# Substitutions in a nanobody against a cupin

The target was a cupin from the ac1 cluster, possibly a single domain of it: MVAKNFDKDGTHSQKPHASVSVVDLISAKATRLTVEPGWRWSTDIAPLAGTKMCEVHHLGFIASGTITVSHSGQEVTYSAGEVYEINPGHDAWVVGTTPAVAYEFAGSWA

The starting nanobody, numbered sequentially along its chain, was: QVQLQESGGGSVQAGGSLKLSCAASGRSISRYVLGWFRQAPGQDREFVATIYPGGVTEYADSVKGRFTISRDNAKNTGYLQMNSLKPEDTAVYYCAAARFGGFLFGGEYDYWGQGTQVTVSS

Predicted starting complex, target first:
């Protein structure tokens, strides 16, 4: 069994409009993502990734705030309490004037 | 699994140059963040440079303007060009890699090479 605290045990990174904390579990990594109003994956993260859209599979939930995800010409908006699974080939952005906080889990399935 | 092997270390006079290589095997590094770290005797391992899959780079202040990190995904190899070397650059240099997770990179590397010695004489 393992217990980790994102603030105490996490590895942190900060960029304009976004920050993450990552902890290692046994079979997966857990990420707390905080994104500010004005954040959009295709403008803020794509240069780091070297792709036009996010090509990573995501499994997680929204803790606070609101994020819209677009994939294949469709949009879905997620808010606090909602669990999501998102396939590669998507873009995403914060909706509204408050930050969004999400938690994600990535293991061999990702 | 990714295995990393550094090469190109050696001895050089102050003001000289060296180019380190980091040959990766096991998987393509095209979606990996690559990094270089160094450790001098009696000191903690310190960050030197990072290169993202998209080509964006970050450097420690102590090496900016003197070192250049690069990658050749076709050869599955990362590089660290070190110019204007100083005696304080003397250390074992480690290559490191982590899979880019679709967000910011958190700074935790999953795979490490064995290290290569760089010695700079005054």
């Amino acid at each position: 069994m393992v217990a980790k605290n994102f603030d105490k045990d996490g590895t942190h990174s900060q960029k304009p409009h976004a920050s993450v904390s990552v902890v290692d579990l046994i079979s997966a990594k857990a990420t707390r993502l905080t994104v500010e109003p004005g954040w959009r994956w295709s403008t803020d993260i794509a240069p780091l990734a070297g792709t036009k859209m996010c090509e990573v599979h995501h499994l997680g939930f929204i803790a606070s705030g609101t994020i819209t995800v677009s994939h294949s010409g469709q949009e879905v908006t997620y808010s606090a309490g909602e669990v999501y699974e998102i396939n590669p080939g998507h873009d995403a952005w914060v909706v509204g004037t408050t930050p969004a906080v999400a938690y994600e889990f990535a293991g061999s399935w990702a | 699994q990714v295995q990393l092997q550094e090469s190109g270390g050696g001895s050089v006079q102050a003001g000289g140059s060296l180019k380190l290589s980091c040959a990766a095997s096991g998987r393509s590094i095209s979606r990996y963040v690559l990094g270089w770290f160094r450790q001098a005797p009696g000191q903690d391992r310190e960050f030197v440079a990072t290169i993202y899959p998209g080509g964006v780079t970050e450097y420690a202040d102590s090496v900016k303007g003197r070192f250049t990190i690069s990658r050749d995904n076709a050869k599955n190899t990362g590089y660290l060009q070190m110019n204007s070397l100083k005696p304080e650059d003397t250390a074992v240099y480690y290559c490191a890699a982590a899979r880019f997770g679709g967000f910011l990179f958190g700074g935790e590397y999953d795979y490490w090479g064995q290290g290569t010695q760089v010695t700079v004489s005054s």

All structures were computer models, and effects on binding were predicted from them, not measured.

1. With lysine in place of Arg31, proline in place of Gly54 and isoleucine in place of Leu104, predicted affinity decreased sharply. In the starting nanobody, Arg31 of CDR1 lay against target Glu55, Gly54 of CDR2 hydrogen-bonded to target Leu48 backbone to backbone, and Leu104 of CDR3 covered target Lys15, Ala18, Ser19, Val20 and Ile45. The mutant could not be placed reliably. Proline restricts the backbone and lacks an amide hydrogen, so it may have disturbed that bond.

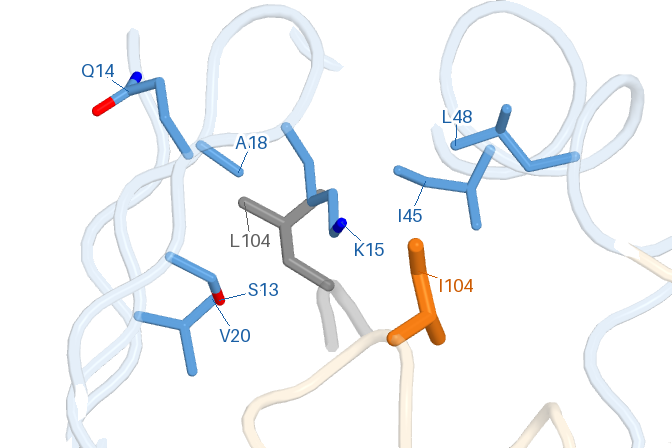
Isoleucine in place of Leu104 near target Lys15, Ala18 and Val20, with the old side chain gray, the new one orange and target residues blue. Each close-up shows one of several predicted models, with close polar atoms joined by dashes; the text counts only contacts that most of the models share.

2. Leucine in place of Val56 and glutamine in place of Phe103 greatly decreased predicted affinity. Binder Val56 had rested on target Pro47 and Leu48, and Phe103 on target Val20 and Leu33. No dependable binding arrangement emerged, perhaps because a polar amide suited that nonpolar surface poorly.

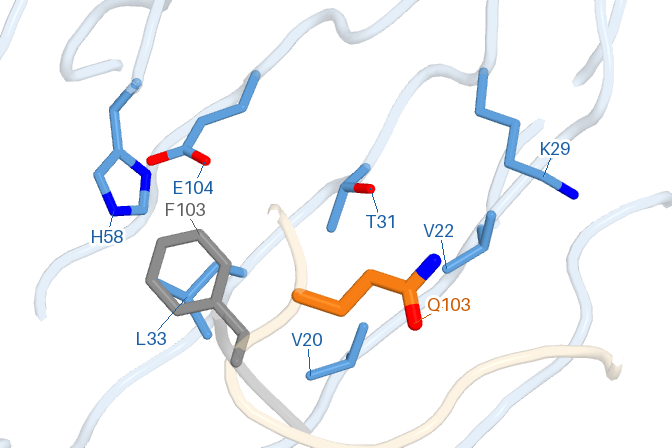
Glutamine in place of Phe103, with target Val20 and Leu33.

3. The next mutant had alanine in place of Gly54, isoleucine in place of Leu104 and leucine in place of Gly107, and predicted affinity fell steeply. Its position on the target was uncertain. Gly107 had only grazed target Thr11, but both glycine substitutions reduced backbone freedom, which the loops may have needed.

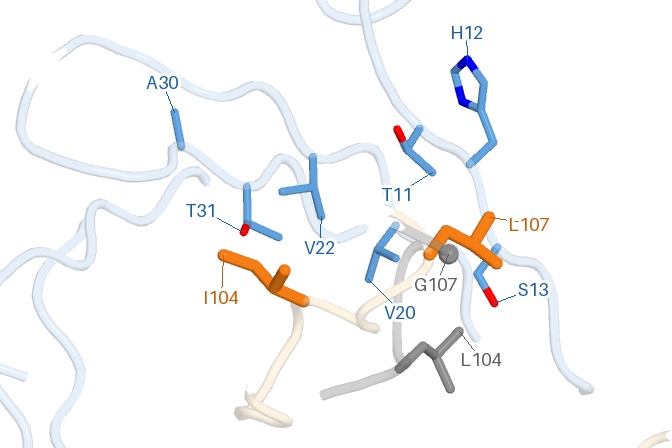
Isoleucine in place of Leu104 and leucine in place of Gly107, overlaid on the earlier complex near target Thr11, Ser13 and Val20.

4. Glutamine in place of Gly54, with glutamate in place of Gly101, produced a large decrease in predicted affinity. Again the complex could not be modelled with confidence. Gly101 had skirted target Val56 and His58, where a charge might have been hard to accommodate, although the change at binder position 54 could also have been responsible.

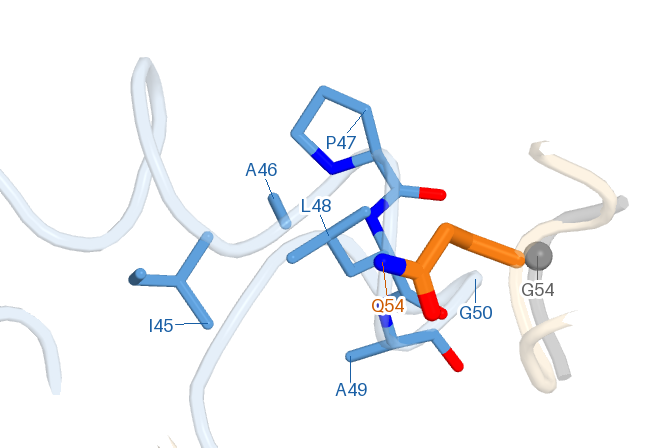
Glutamine in place of Gly54, overlaid on the earlier complex beside target Pro47, Leu48 and Ala49.

5. Predicted affinity decreased markedly with threonine in place of Gly107 and glutamate in place of Asp110. Thr107 brushed target Thr11 much as glycine had. Asp110 had formed a salt bridge with target Lys29, despite the like charge of target Asp24 nearby, whereas Glu110 made no lasting contact. Keeping the charge was apparently insufficient when the side chain grew longer.

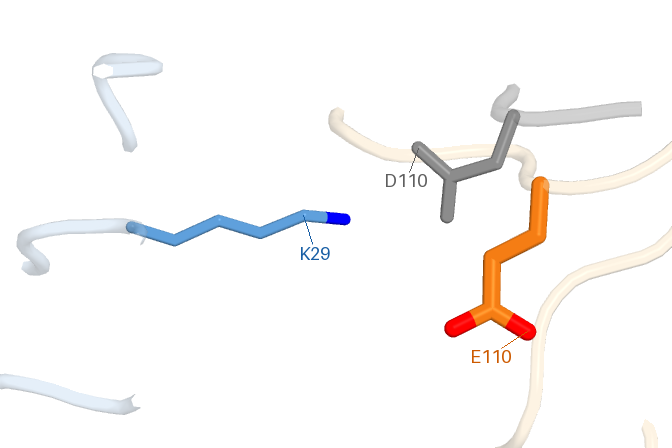
Glutamate in place of Asp110, with target Lys29.

6. Tyrosine in place of Gly54, methionine in place of Val56 and isoleucine in place of Gly101 brought a steep decrease in predicted affinity. No credible complex was found. All three added bulk, which may have crowded CDR2 away from target Pro47 and Leu48.

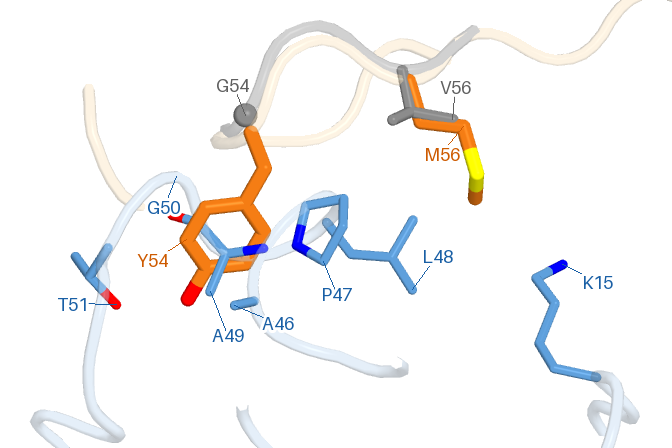
Tyrosine in place of Gly54 and methionine in place of Val56, overlaid on the earlier complex near target Pro47 and Leu48.

7. With asparagine in place of Gly101 and tryptophan in place of Asp110, predicted affinity decreased. Asn101 made only glancing contacts, and Trp110 found no steady partner. Losing the salt bridge to target Lys29 probably outweighed a new hydrogen bond from binder Tyr52 to target Lys15.

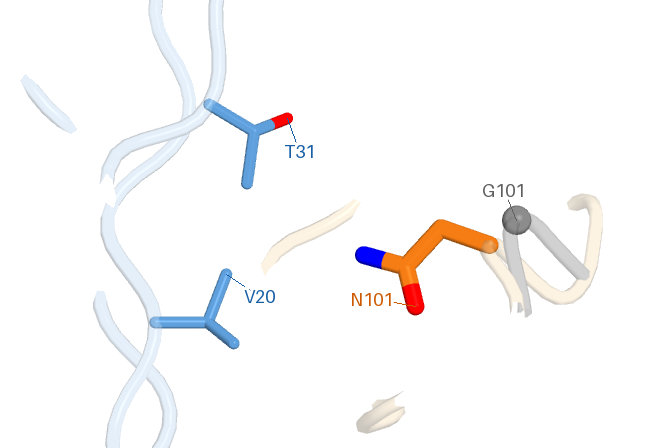
Asparagine in place of Gly101, with target Val20 and Thr31.

8. Leucine in place of Phe105, alanine in place of Gly106 and asparagine in place of Glu108 increased predicted affinity. Leu105 kept the backbone hydrogen bond to target Ser13. Ala106 settled against target Thr11, His12 and Val22, which glycine had merely skimmed. Glu108 had touched target Thr11 and sat close to target Asp24; neutral Asn108 met target Val22 and hydrogen-bonded through its backbone to target Lys29. Closer packing and less repulsion plausibly both helped. This mutant replaced the starting nanobody as the best design so far.

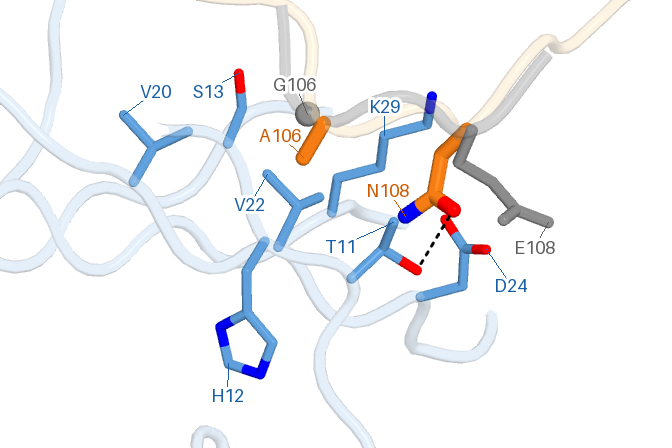
Alanine in place of Gly106 and asparagine in place of Glu108, with target Thr11, Val22, Asp24 and Lys29.

9. Glycine in place of Arg31 and tyrosine in place of Gly102 decreased predicted affinity. Contact with target Glu55 disappeared. Tyr102 leaned on target Val56 and His58 but gave up glycine's backbone hydrogen bond to target Trp41. Binder Leu105 also lost its bond to target Ser13, suggesting that the ring had displaced the loop.

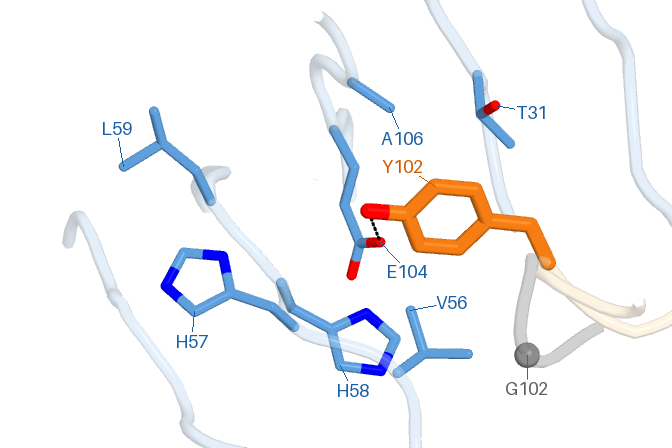
Tyrosine in place of Gly102, with target Val56 and His58.

10. Predicted affinity decreased with glycine in place of Arg31, tyrosine in place of Gly102 and histidine in place of Phe103. In the best design so far, Phe103 lay among target Leu33, Trp39, His58 and Glu104. The mutant shifted on the target, and none of its new residues held a stable contact.

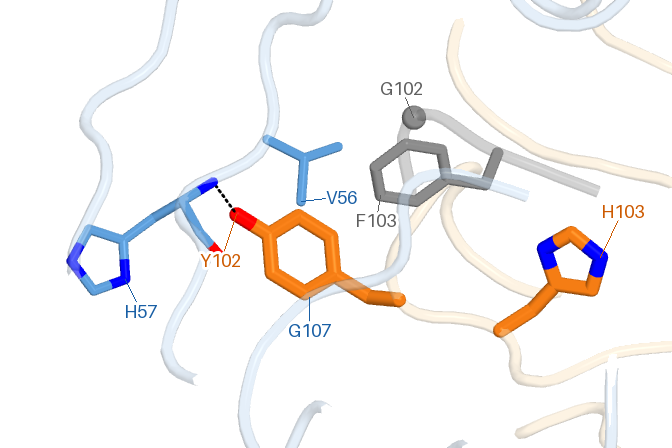
Tyrosine in place of Gly102 and histidine in place of Phe103 near target Val56 and His57, with the earlier binder overlaid.

11. Histidine in place of Phe103, together with serine in place of Asn108, decreased predicted affinity greatly. Ser108 hydrogen-bonded to target Lys29 but no longer rested on target Val22. His103 lost the packing of phenylalanine, probably because its smaller, polar ring was a poor match for target Leu33 and Trp39.

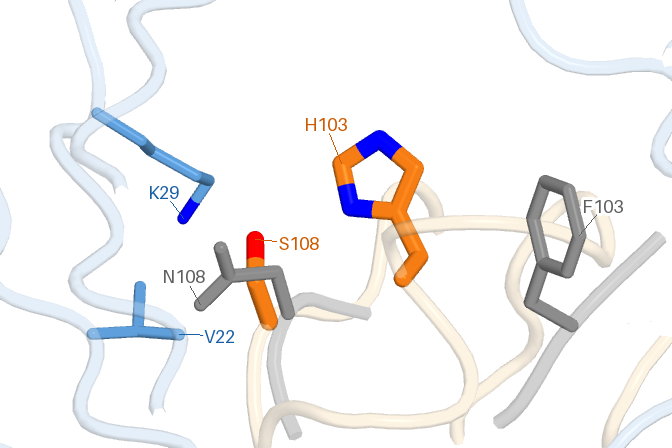
Histidine in place of Phe103 and serine in place of Asn108 near target Val22 and Lys29, with the earlier binder overlaid.

12. A mutant with tyrosine in place of Gly102 and serine in place of Asn108 showed decreased predicted affinity. Tyr102 reached target Ala106, and Ser108 engaged target Thr11 and Lys29. These contacts seemingly did not repay the lost bond to target Trp41 or the withdrawal of binder Leu104 from target Ser13 and Gln14.

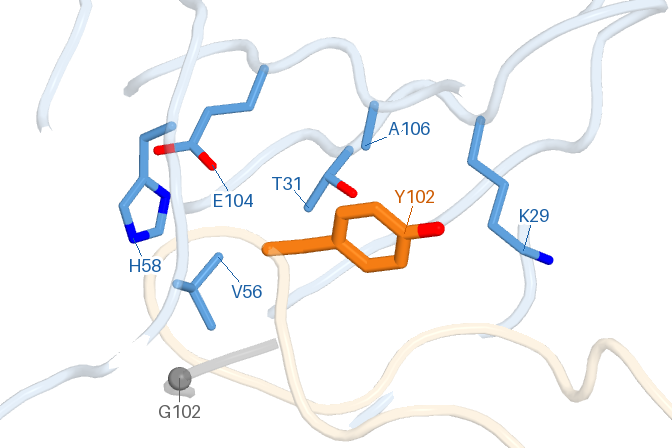
Tyrosine in place of Gly102 near target Val56, His58 and Ala106, with the earlier binder overlaid.

13. Glycine in place of Arg31 and valine in place of Ala98 increased predicted affinity. Gly31 gave up contact with target Glu55, and binder position 98, at the base of CDR3, had no steady target contact before or after. Elsewhere, binder Leu104 gained target Ala18 and binder Asn108 gained target Thr11, while other contacts lapsed. The contacts did not clearly explain the increase; an indirect effect on loop shape was possible. This mutant became the best design so far.

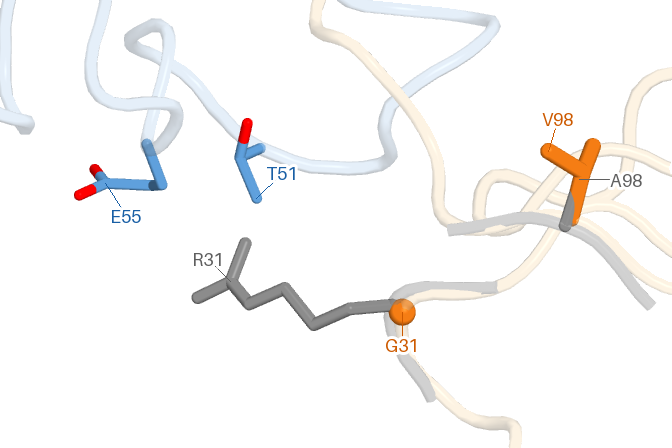
Glycine in place of Arg31 and valine in place of Ala98, with target Thr51 and Glu55.

14. With tyrosine in place of Gly102, histidine in place of Phe103 and serine in place of Asn108, predicted affinity dropped sharply. Phe103 had by now occupied a hydrophobic pocket of target Ala18, Val20, Leu33, Val35, Trp39 and Ile45; His103 lay against target Lys29 instead. The nanobody shifted, Tyr102 traded the bond to target Trp41 for one to the backbone of target His57, and binder Glu58 lost its salt bridge to target Lys15.

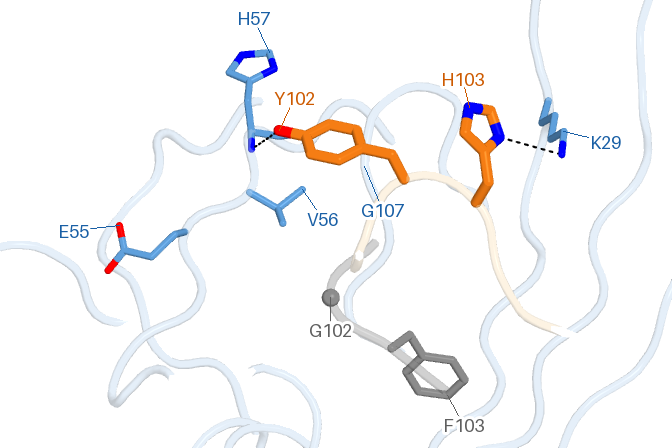
Histidine in place of Phe103 and tyrosine in place of Gly102 near target Lys29, Val56 and His57, with the earlier binder overlaid.

15. Arginine in place of Tyr52, methionine in place of Pro53 and arginine in place of Phe100 caused a large decrease in predicted affinity. The original residues had gathered around target Leu48 and Ala49, proline only loosely. The mutant had no reliable placement, plausibly because charged side chains replaced aromatic rings against a nonpolar helix.

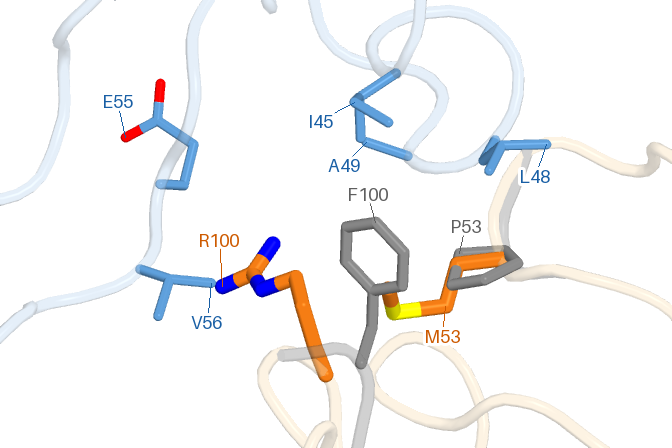
Arginine in place of Phe100 and methionine in place of Pro53, overlaid on the earlier complex near target Leu48 and Ala49.

16. Predicted affinity fell heavily with phenylalanine in place of Pro53, tyrosine in place of Phe103 and proline in place of Gly107. The binding arrangement was unresolved. Moving prolines could have reshaped both CDR2 and CDR3, and tyrosine brought a hydroxyl group to a ring that had sat in a hydrophobic pocket.

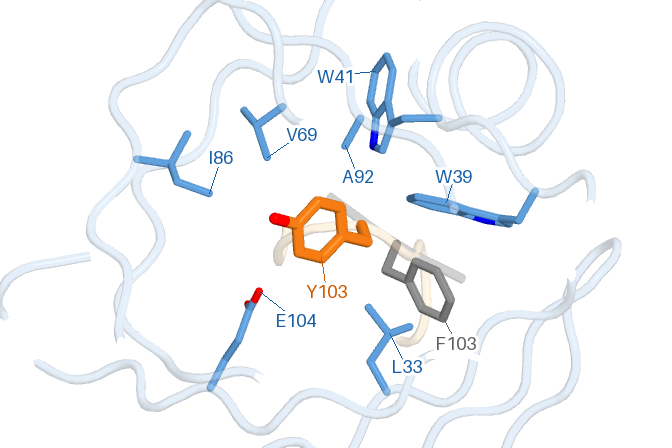
Tyrosine in place of Phe103, with target Leu33, Trp39 and Trp41.

17. Valine in place of Tyr52, tyrosine in place of Phe103 and isoleucine in place of Leu104 decreased predicted affinity steeply. Val52 still reached target Leu48, but Tyr103 retained only target Leu33 from the pocket, and Ile104 lost leucine's hold on target Lys15, Ala18 and Val20. This surface appeared to demand a particular shape as well as hydrophobicity.

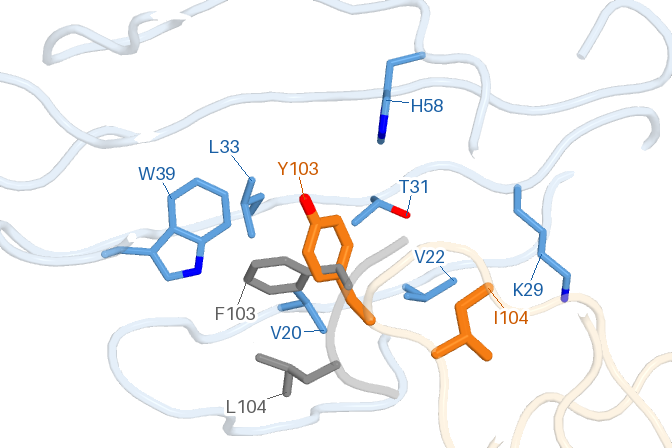
Tyrosine in place of Phe103 and isoleucine in place of Leu104, with target Val20, Leu33 and Trp39.

18. Methionine in place of Gly102 and isoleucine in place of Leu105 led to a large decrease in predicted affinity. Met102 rested on target His58, while the backbone hydrogen bonds to target Trp41 and Ser13 both vanished. A side chain at binder position 102, and branching near the backbone at 105, may each have strained the loop.

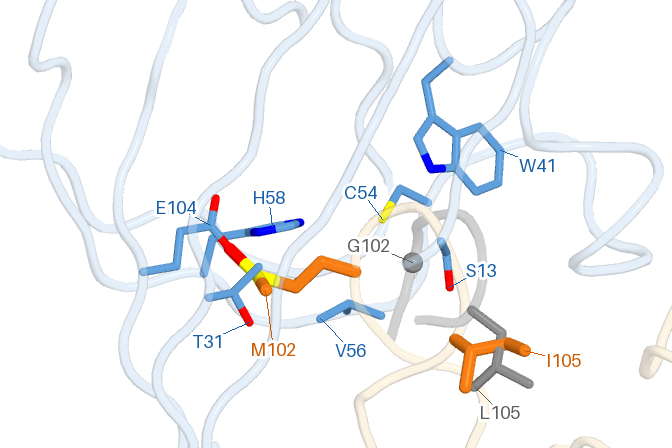
Methionine in place of Gly102 and isoleucine in place of Leu105, with target Ser13, Trp41 and His58.

19. With histidine in place of Phe103 and serine in place of Asn108, this time on the design carrying Gly31 and Val98, predicted affinity decreased. Ser108 exchanged packing against target Thr11 for hydrogen bonds to target Asp24 and Lys29. His103 only brushed the pocket, a loss that those bonds apparently could not offset.

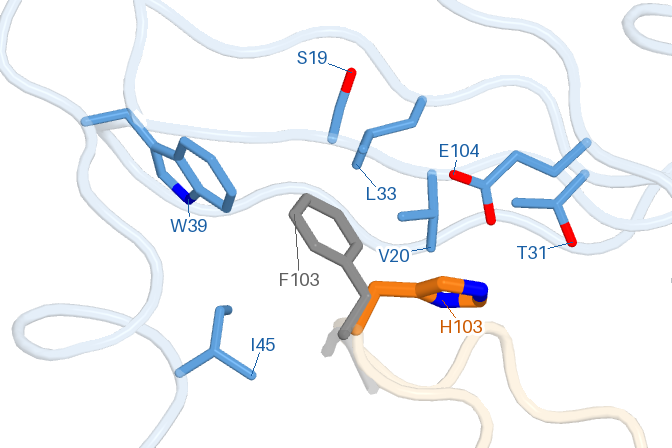
Histidine in place of Phe103, with target Val20, Leu33, Trp39 and Ile45.

The best design overall was mutant 13, which carried Gly31, Val98, Leu105, Ala106 and Asn108. Its interface was modelled with confidence, and its predicted affinity was far above that of the starting nanobody.

Final sequence: QVQLQESGGGSVQAGGSLKLSCAASGRSISGYVLGWFRQAPGQDREFVATIYPGGVTEYADSVKGRFTISRDNAKNTGYLQMNSLKPEDTAVYYCAAVRFGGFLLAGNYDYWGQGTQVTVSS

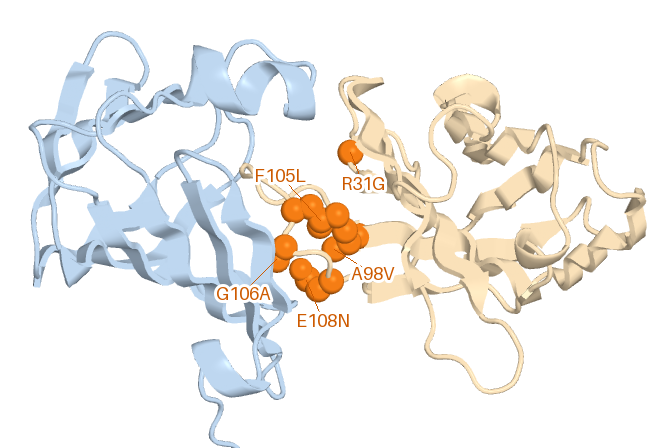
The final complex, with the target pale blue, the binder pale orange and side chains that differ from the start as orange spheres.

Because substitutions came in groups, the preferences at single positions remained inferences. In CDR3, the predictions favored Phe103 in the pocket around target Val20, Leu33 and Trp39, with Leu104 beside it. They favored Gly102 and Leu105 for backbone hydrogen bonds to target Trp41 and Ser13, small Ala106 against target Thr11 and Val22, neutral Asn108, and Asp110 paired with target Lys29. Around the target helix bearing Leu48, they favored nonpolar packing by binder Tyr52, Val56 and Phe100 and a backbone bond from Gly54, with binder Glu58 pairing with target Lys15. They disfavored side chains at binder glycines 54, 101, 102 and 107, polar groups at 103, isoleucine at 104 or 105, longer residues at 110, and arginines against the helix.